# Reading a Greasy, Lysine-Edged Surface: Antibody Mutations Against a DUF2993 Protein

What does an antibody need in order to hold a surface that is oily in one place and charged in another? The target is a DUF2993 domain-containing protein from the PVC group of bacteria. Its site combines a hydrophobic stretch (Ile54 to Phe58), a loop carrying Phe84 and Phe85, two lysines (Lys79 and Lys81) and a polar patch around Asn33, Thr46 and Thr48. Oily surfaces favor shape-matched packing, lysines favor acids, and polar groups lose water on burial unless they find new partners.

The binder is an antibody Fv with two chains, VH and VL, each numbered sequentially from its first residue. Binder residues always carry a chain label; residues without one belong to the target. Every interface described here is a computer model, and every outcome is a prediction drawn from such models, not a laboratory measurement.

Target sequence: MTLSDVEIMAAATRAFEANKANIPAEARGKVKNLTLAFRPDTVVITGTLSMGFIPMPFEAHCEPSVRPDGETLALRIAKVKAAFFTGDGSSILSALMNQLQAVPEVAAENDTLLVRLPQLLARRGVAVEGRLSDVRVEPGALHVAIN

Starting antibody, the first parent sequence: VH: EVQLQQSGPELVQPGASVKISCKTSGYIPPDSAMHWVKQSHGKSLEWIGGILTGSGYTSYKQSFKDKATLTVDKSSSTAYMELNSLTSEDSAVYYCATTFFDYWGQGTLVTVSA VL: DILLTQSPAILSVSPGERVSFSCRASQSVKKNLHWFQQRINGSPRLLIEYISDSMSGIPSRFSGSGSGTDFTLTINSVESEDIADYYCQQTYSAPITFGSGTKLEIK

A model of the two together, with the target as the first chain:
Amino acid sequence: MTLSDVEIMAAATRAFEANKANIPAEARGKVKNLTLAFRPDTVVITGTLSMGFIPMPFEAHCEPSVRPDGETLALRIAKVKAAFFTGDGSSILSALMNQLQAVPEVAAENDTLLVRLPQLLARRGVAVEGRLSDVRVEPGALHVAIN
Amino acid sequence: EVQLQQSGPELVQPGASVKISCKTSGYIPPDSAMHWVKQSHGKSLEWIGGILTGSGYTSYKQSFKDKATLTVDKSSSTAYMELNSLTSEDSAVYYCATTFFDYWGQGTLVTVSA
Amino acid sequence: DILLTQSPAILSVSPGERVSFSCRASQSVKKNLHWFQQRINGSPRLLIEYISDSMSGIPSRFSGSGSGTDFTLTINSVESEDIADYYCQQTYSAPITFGSGTKLEIK
């Protein structure tokens, strides 16, 4: 199975909009313009974080893997980069985790996003038949092995 | 591949202004920044400030707030820095650099004549 | 502002020698410390980001280490093409600052 960054982003956006009321009001809207890019061995989440009135562009670089349950795509955030200043990146990481956990198919475990990929794709009418066994990232594409 | 092409050298008189351009070719993410950096002859690099190319929001080092003005023309993928009220202390090479400093322009030499 | 102090100002070594560049921050910058090379008449070139992450195309003889306030760039075996000025940079807090630089000369 091959998924483009556009296809996954569309599924995530639909799921996010359906669940944005789960974000606490004071935290809602802190992260905007989320997009995905697929680079060699890396999933890059890009967005803008509101730090006060400063709109801070950022990148979170993730190492993808498949969990043994055959249903979970894990994205371990290995690095956070920001345009003007980052701090230790914890503010960006926390804001990103809070926003994405509003989606029921997404959970967080320390620095790792856990995505129930078959359920997320079902929101776009894509049925995954079988178990996720492996993942590989190329520019513009995520290759997921199904057994 | 990303490339940044800056405008050519400037020789100007004290009190004048100059406007340096930095044109981007190649792919840049929608929400990007352009940084500007000063390097006086034989000295280190000094961050002037940055501009978000999408929104036009600017951030300046305090010492440059009254000296530099950063702008962007989205239609031409060109960022600009204007330096005003030039003195000999402004004679330097000025660089533009992308969001994470991974791509740099070739530099623009500004010489303020005595 | 976070001051980055580089030492020494000049390193003069023979080809094949191991060389280390020191950068000390006036306060902790956590992992937000980066290294640049600038050859004569050239633009700065990002070598290493976030202490130790080498950029694509950077020779393996370059490595970075350190934490908090003390950071080191190392060239394991210096080559003549490494003649340049080397700068550290922090992006932990505004304003972004660069170190004073260390010039590498080959004897």

## 1. VH H35E

Q: VH His35, in CDR-H1, hydrogen-bonds to the backbone of Ala83 and packs against Phe84. What happens when it becomes an acid?

A: The predicted binding is essentially unchanged, and the parent sequence stays. VH Glu35 still packs on Phe84 but loses the hydrogen bond, while VL Glu49 gains packing on Lys81. Keeping the Phe84 contact may be enough here.

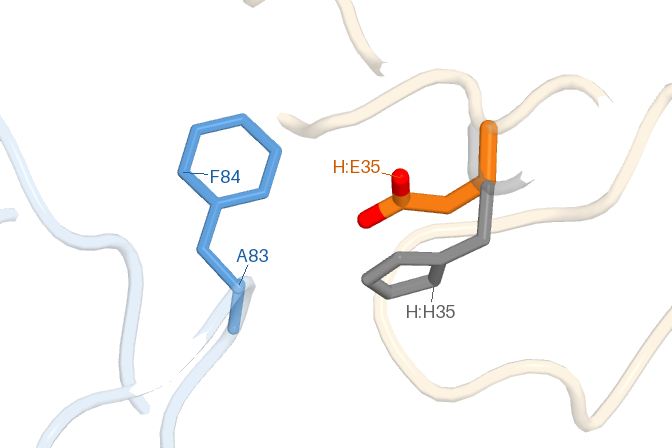
Close-up of VH H35E, with the old side chain gray, the new one orange, and target residues Ala83 and Phe84 blue. Dashes in these pictures mark polar contacts in a single prediction; some don't hold up in repeat predictions, and the text doesn't count them.

## 2. VH Y57H

Q: VH Tyr57, in CDR-H2, lies across Ile54, Pro55 and Phe84. Can a smaller, more polar ring do its work?

A: This mutant is predicted to bind more weakly, so the parent sequence stays. VH His57 packs only on Pro55, and neighboring VH Ser59 loses Phe84. The smaller ring probably covers too little of the oily surface.

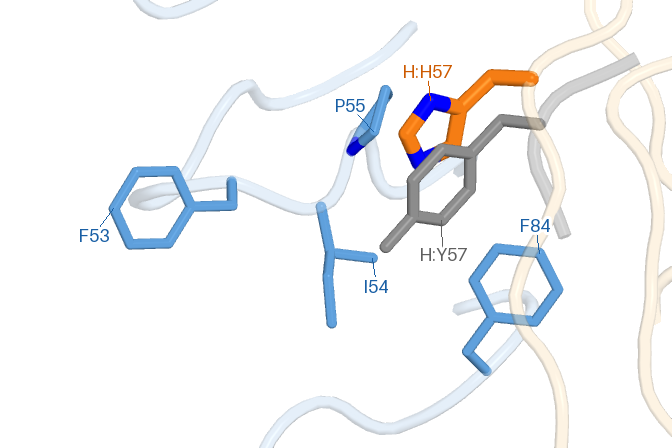
Close-up of VH Y57H with target residues Phe53, Ile54, Pro55 and Phe84.

## 3. VH Y57F + VH F100N

Q: One mutation removes only the hydroxyl of VH Tyr57. The other replaces VH Phe100, a CDR-H3 residue packed on Glu59, Lys81 and Ala82, with a small polar residue. How does the pair fare?

A: The modelled interface deteriorates, and neither mutation is kept. VH Phe57 holds all its old partners, whereas VH Asn100 makes only faint contact with Glu59 and Lys81. VH Asp31 also loses its hydrogen bond to Thr48. The lost aromatic bulk at VH 100 is the likelier cause, though the pair does not prove it.

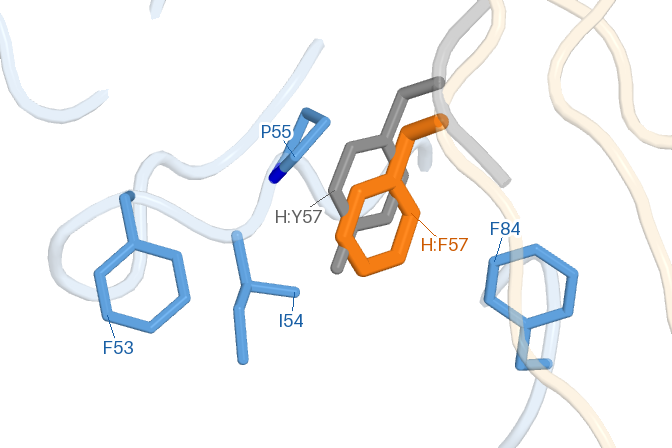
Close-up of VH Y57F with target residues Phe53, Ile54, Pro55 and Phe84.

## 4. VL A94G

Q: VL Ala94, in CDR-L3, offers a single methyl group to Phe85. Does removing it matter?

A: Hardly: the mutant is predicted to bind about as well as the parent sequence, which stays. VL Gly94 just grazes Phe85, and VH Ser59 loses Phe84, while VL Glu49 gains packing on Lys81. A methyl group is a small contact to lose.

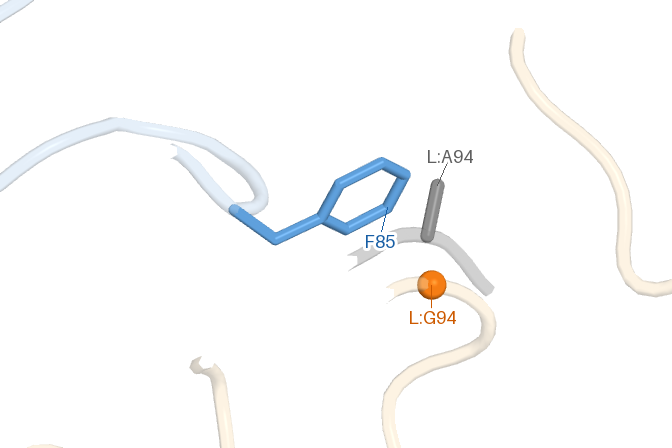
Close-up of VL A94G with target residue Phe85.

## 5. VH F100K + VL Y92R

Q: Two aromatics become basic. VH Phe100 packs on Glu59, Lys81 and Ala82; VL Tyr92, in CDR-L3, packs on Gly87 and Asp88 and shares a backbone-to-backbone hydrogen bond with Gly87. What follows?

A: The double mutant is predicted to bind much more weakly, and the parent sequence stays. The model cannot place either new side chain reliably, so no new contacts can be described. Positive charge near Lys81 may be repelled, but the two effects are not separated.

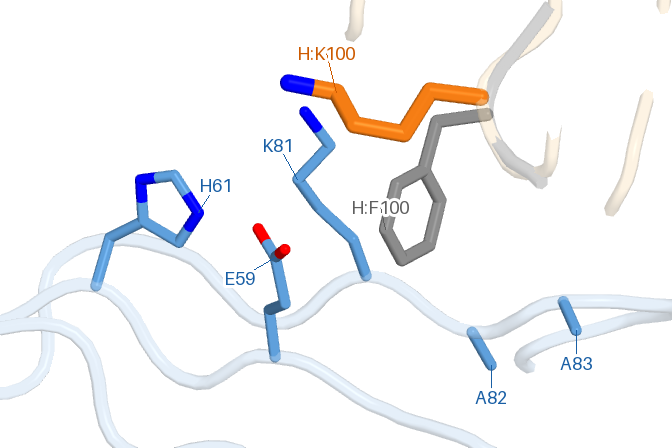
Close-up of VH F100K, laid onto the earlier design's pose, with target residues Glu59, His61, Lys81, Ala82 and Ala83.

## 6. VL T91K

Q: VL Thr91, in CDR-L3, only brushes Phe84, Phe85 and Thr86. Would a long, charged side chain find more to hold?

A: No real change is predicted, and the parent sequence stays. VL Lys91 also reaches Ala82, but every touch remains light, and VL Ile96 loses its packing on Phe84. Its charge finds no acidic partner in the model, which may be why the extra length earns nothing.

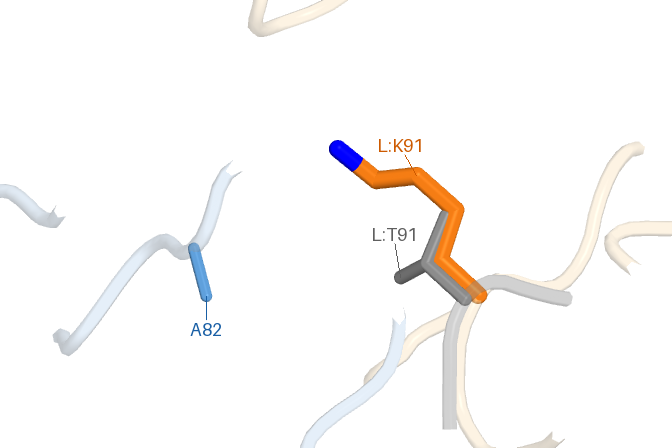
Close-up of VL T91K with target residue Ala82.

## 7. VH F100Y + VL E49Y

Q: VH Phe100 gains a hydroxyl, while VL Glu49, a framework residue in salt bridges with Lys79 and Lys81, becomes an uncharged aromatic. Does the trade work?

A: The modelled interface deteriorates sharply, and neither mutation is carried forward. Neither new side chain has a trustworthy position. Losing the negative charge opposite two lysines is a plausible cause, but this pair alone cannot clear VH F100Y.

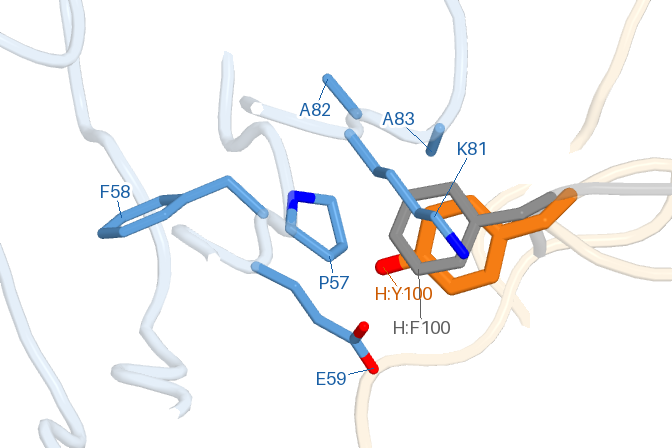
Close-up of VH F100Y with target residues Pro57, Phe58, Glu59, Lys81, Ala82 and Ala83.

## 8. VL Y50T

Q: VL Tyr50, in CDR-L2, packs on Lys79 and Lys81 and hydrogen-bonds to the backbone of Val80. What if it shrinks to threonine?

A: The mutant is predicted to bind more tightly, and VL Y50T joins the parent sequence. VL Thr50 itself touches only Lys79, and VL Ala94 loses Phe85. Yet VH Phe100 now packs on Phe58, and VL Glu49 on Lys81. A smaller residue may let its neighbors settle better, though the contacts explain the gain only in part.

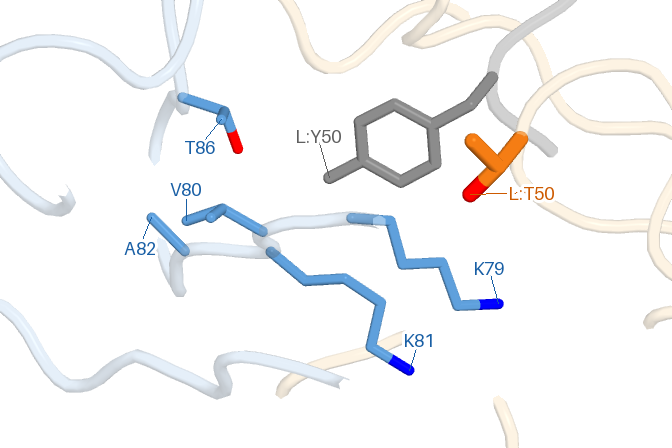
Close-up of VL Y50T with target residues Lys79, Val80, Lys81, Ala82 and Thr86.

## 9. VL T91S

Q: In the new parent sequence, VL Thr91 shares a backbone-to-backbone hydrogen bond with Thr86. Does losing its methyl group disturb this?

A: The prediction barely moves, and the parent sequence stays. VL Ser91 keeps the same hydrogen bond, as expected when the backbone, not the side chain, makes it.

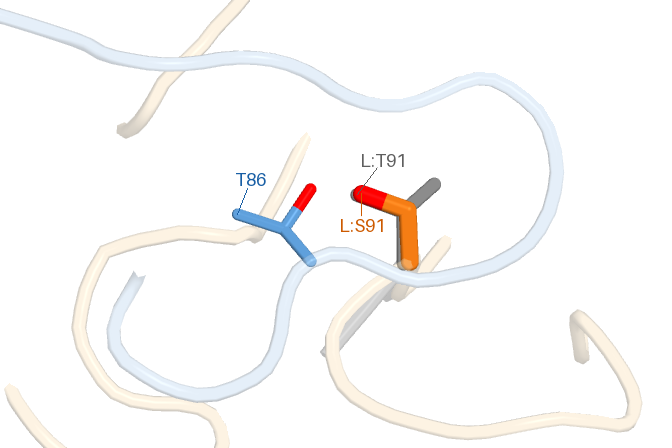
Close-up of VL T91S with target residue Thr86.

## 10. VH G50I + VL T50D

Q: VH Gly50, in CDR-H2, barely meets Phe84 and becomes a bulky isoleucine. VL Thr50, packed on Lys79, becomes an acid. Do more grease and more charge help?

A: Together they are predicted to bind far more weakly, and the parent sequence stays. Both gain contacts: VH Ile50 packs on Ala83 and Phe84, and VL Asp50 forms a salt bridge with Lys79. But VH His35 loses both Ala83 and Phe84, and VH Leu52 loses Phe84. The added bulk at VH 50 probably crowds out its neighbors.

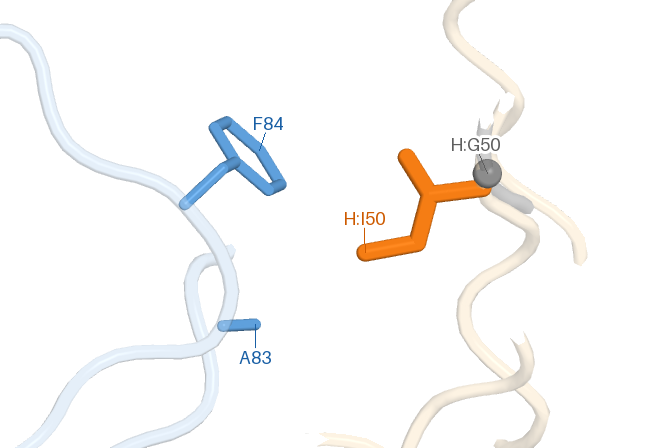
Close-up of VH G50I with target residues Ala83 and Phe84.

## 11. VH Y57M

Q: VH Tyr57 still spans Ile54, Pro55 and Phe84. Can a flexible, oily methionine replace it?

A: The mutant is predicted to bind more weakly, and the parent sequence stays. VH Met57 keeps only Pro55. Being hydrophobic is apparently not enough; a broad aromatic ring seems to suit this surface better.

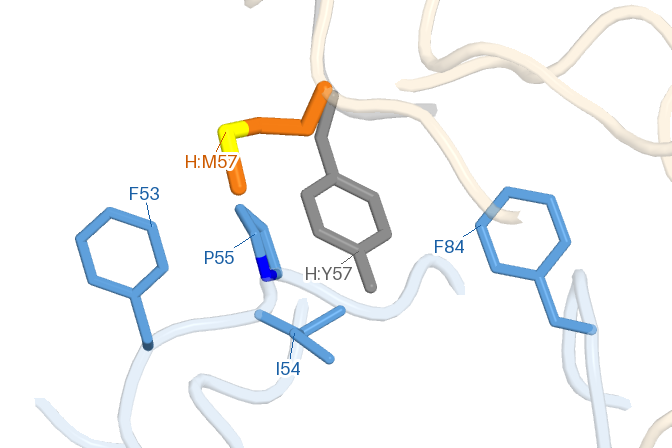
Close-up of VH Y57M with target residues Phe53, Ile54, Pro55 and Phe84.

## 12. VH L52I + VH F100Y

Q: VH Leu52, in CDR-H2, packs on Pro55, Pro57 and Phe84 and changes to its isomer. VH Phe100, now packed on Phe58, Glu59, Lys81 and Ala82, gains a hydroxyl. What does the pair do?

A: The modelled interface improves, and both mutations enter the parent sequence. VH Ile52 keeps every partner. VH Tyr100 does too, and adds hydrogen bonds to the backbone of Phe58 and Glu59. That polar gain is the likelier source of the improvement, though the two were not tested apart.

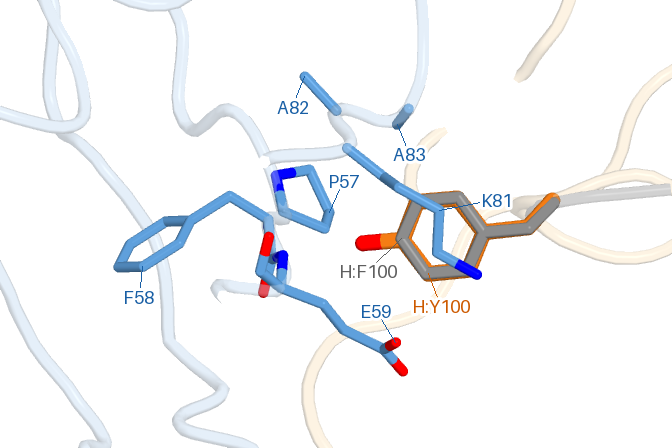
Close-up of VH F100Y with target residues Pro57, Phe58, Glu59, Lys81, Ala82 and Ala83.

## 13. VH S55L + VL D53Q

Q: VH Ser55, in CDR-H2, scarcely touches Pro55 and becomes leucine. VL Asp53, in CDR-L2, gives up its salt bridge with Lys79 for a neutral amide. Is this a good exchange?

A: The double mutant is predicted to bind more weakly, and neither mutation is kept. VH Leu55 does pack on Pro55, and VL Gln53 packs on and hydrogen-bonds to Lys79, but VL Glu49 loses its packing on Lys81. Swapping a charge pair for a neutral contact may cost more than the leucine returns.

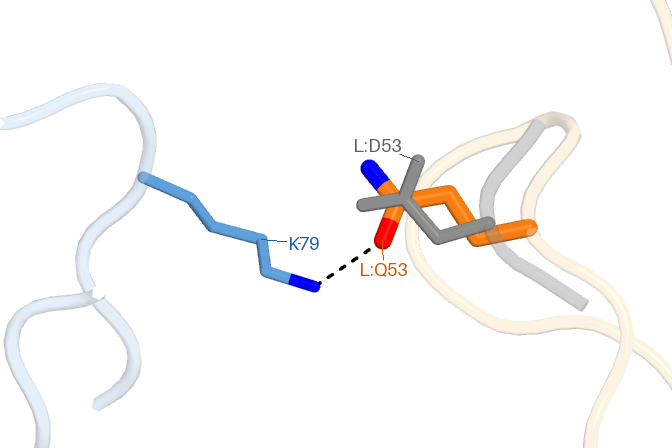
Close-up of VL D53Q with target residue Lys79.

## 14. VH D31N + VH S59G

Q: VH Asp31, in CDR-H1, hydrogen-bonds to Asn33 and Thr48 and packs on Gly47; it becomes the matching amide. VH Ser59, in CDR-H2, packs on Phe84 and loses its side chain. What is the result?

A: Tighter binding is predicted, and both mutations are carried forward. VH Asn31 hydrogen-bonds to the side chains of Asn33, Thr46 and Thr48 and to the backbone of Asn33, and packs on Asn33, Gly47 and Pro57. VH Pro30 gains Thr35, while VH Gly59 only skims Phe84. An amide can both donate and accept hydrogen bonds, which probably suits this polar patch, though the pair shares the credit.

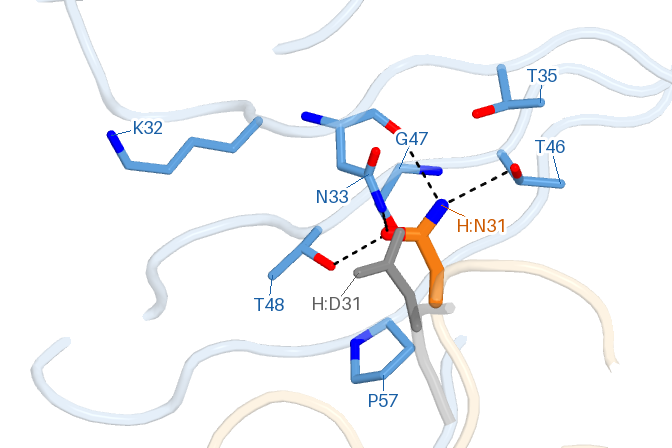
Close-up of VH D31N with target residues Lys32, Asn33, Thr35, Thr46, Gly47, Thr48 and Pro57.

## 15. VH N31D + VH Y57V

Q: VH Asn31, with its network around Asn33, Thr46 and Thr48, returns to aspartate. VH Tyr57, now packed on Phe53, Ile54, Pro55 and Phe84, shrinks to valine. How much is at stake?

A: A great deal: predicted binding is far weaker, and the parent sequence stays. VH Asp31 retains hydrogen bonds only to Asn33 and Thr48, VH Pro30 loses Thr35, and VH Val57 reaches only Pro55. Lost polar partners and lost aromatic cover probably both contribute, in unknown shares.

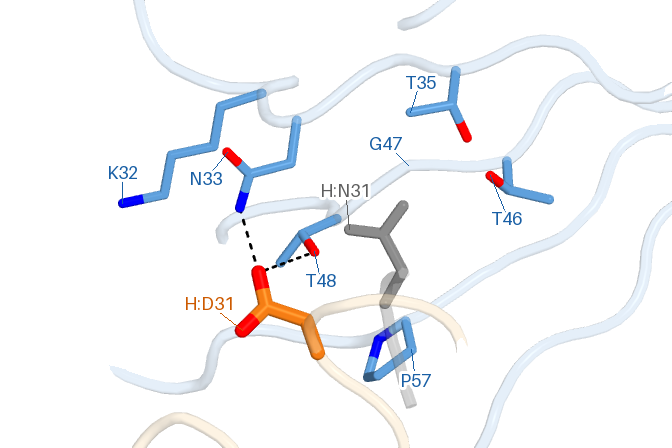
Close-up of VH N31D with target residues Lys32, Asn33, Thr35, Thr46, Gly47, Thr48 and Pro57.

## 16. VH Y100F + VL Y92Q

Q: VH Tyr100 loses the hydroxyl that accompanies its hydrogen bonds to the backbone of Phe58 and Glu59. VL Tyr92, packed on Gly87 and bonded to it backbone to backbone, becomes glutamine. Does the interface hold?

A: The modelled interface deteriorates badly, and the parent sequence stays. VH Phe100 keeps its packing but not its hydrogen bonds. VL Gln92 makes its backbone bond to Gly89 instead, and the whole pose shifts: VH Asn31 loses its hydrogen bonds to the side chains of Asn33 and Thr48, while VH His35 and VH Trp47 move onto Phe85. Losing both the hydroxyl and an aromatic ring may loosen the grip, but the blame cannot be divided.

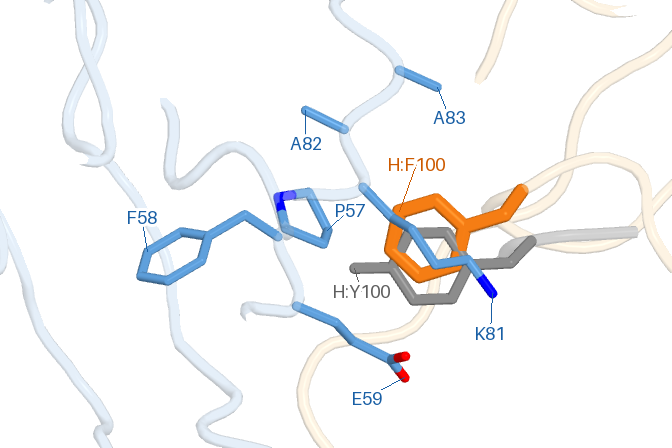
Close-up of VH Y100F with target residues Pro57, Phe58, Glu59, Lys81, Ala82 and Ala83.

## 17. VH N31L + VH H35L

Q: Two polar CDR-H1 residues become leucine: VH Asn31, with its hydrogen-bond network, and VH His35, bonded to the backbone of Ala83 and packed on Phe84. Can grease replace polarity?

A: The double mutant is predicted to bind much more weakly, and neither mutation is kept. VH Leu31 packs on Gly47 and Thr48, and VH Leu35 on Phe84, but neither side chain can hydrogen-bond. VH Pro30 also loses Thr35, and VH Tyr100 its bond to the backbone of Glu59. Polar target groups left without partners are a likely cost.

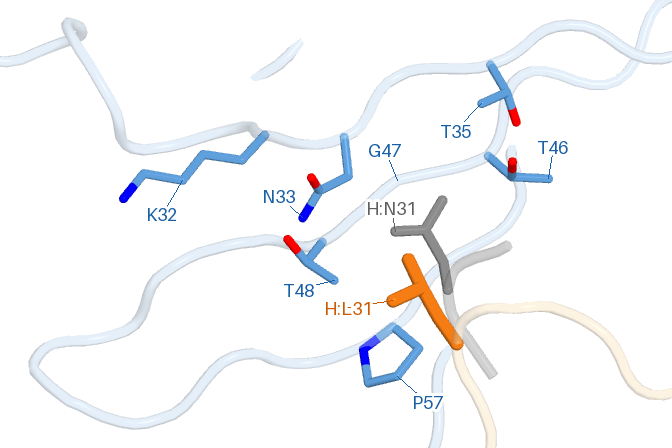
Close-up of VH N31L with target residues Lys32, Asn33, Thr35, Thr46, Gly47, Thr48 and Pro57.

## The best design overall

The best design is the parent sequence after mutant 14, carrying VH D31N + VH L52I + VH S59G + VH F100Y + VL Y50T. It is predicted to bind far more tightly than the starting antibody, with a confidently modelled interface.

Final antibody: VH: EVQLQQSGPELVQPGASVKISCKTSGYIPPNSAMHWVKQSHGKSLEWIGGIITGSGYTGYKQSFKDKATLTVDKSSSTAYMELNSLTSEDSAVYYCATTYFDYWGQGTLVTVSA VL: DILLTQSPAILSVSPGERVSFSCRASQSVKKNLHWFQQRINGSPRLLIETISDSMSGIPSRFSGSGSGTDFTLTINSVESEDIADYYCQQTYSAPITFGSGTKLEIK

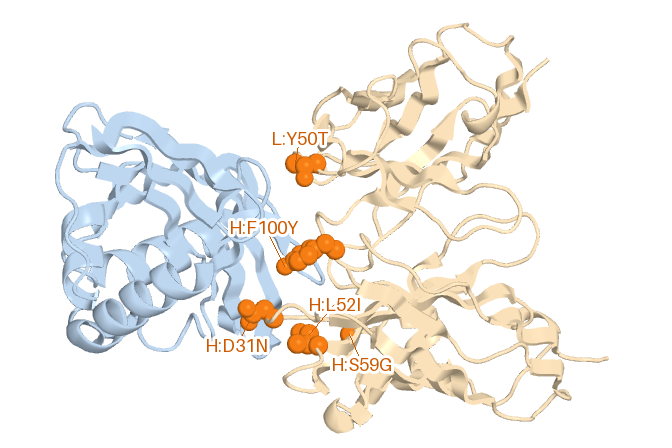
The whole final complex, with the target pale blue, the binder pale orange, and side chains that differ from the start as orange spheres.

## What this target wants from a binder

The predictions favor a broad aromatic at VH 57, where tyrosine covers Ile54, Pro55 and Phe84; histidine and methionine each fall short alone, and phenylalanine is untested alone. At VH 100 they favor tyrosine, which pairs packing with hydrogen bonds to the strand backbone, although it succeeds alongside VH L52I. Asparagine and lysine there appear only in losing pairs.

VH 31 seems to want asparagine to serve the polar patch; aspartate and leucine both lose out, but always with a second mutation. Near Lys79 and Lys81, keeping the acids at VL 49 and VL 53 looks prudent. VL 50 prefers threonine to tyrosine, and an extra acid there does not rescue its pair. Tyrosine at VL 92 is worth keeping, since both replacements sit in failing pairs.

VL 91 and VL 94 tolerate the changes tried, as VH 35 tolerates glutamate. What to avoid, as far as these predictions go, is bulk at VH 50, positive charge at VH 100, and grease where the target offers hydrogen bonds.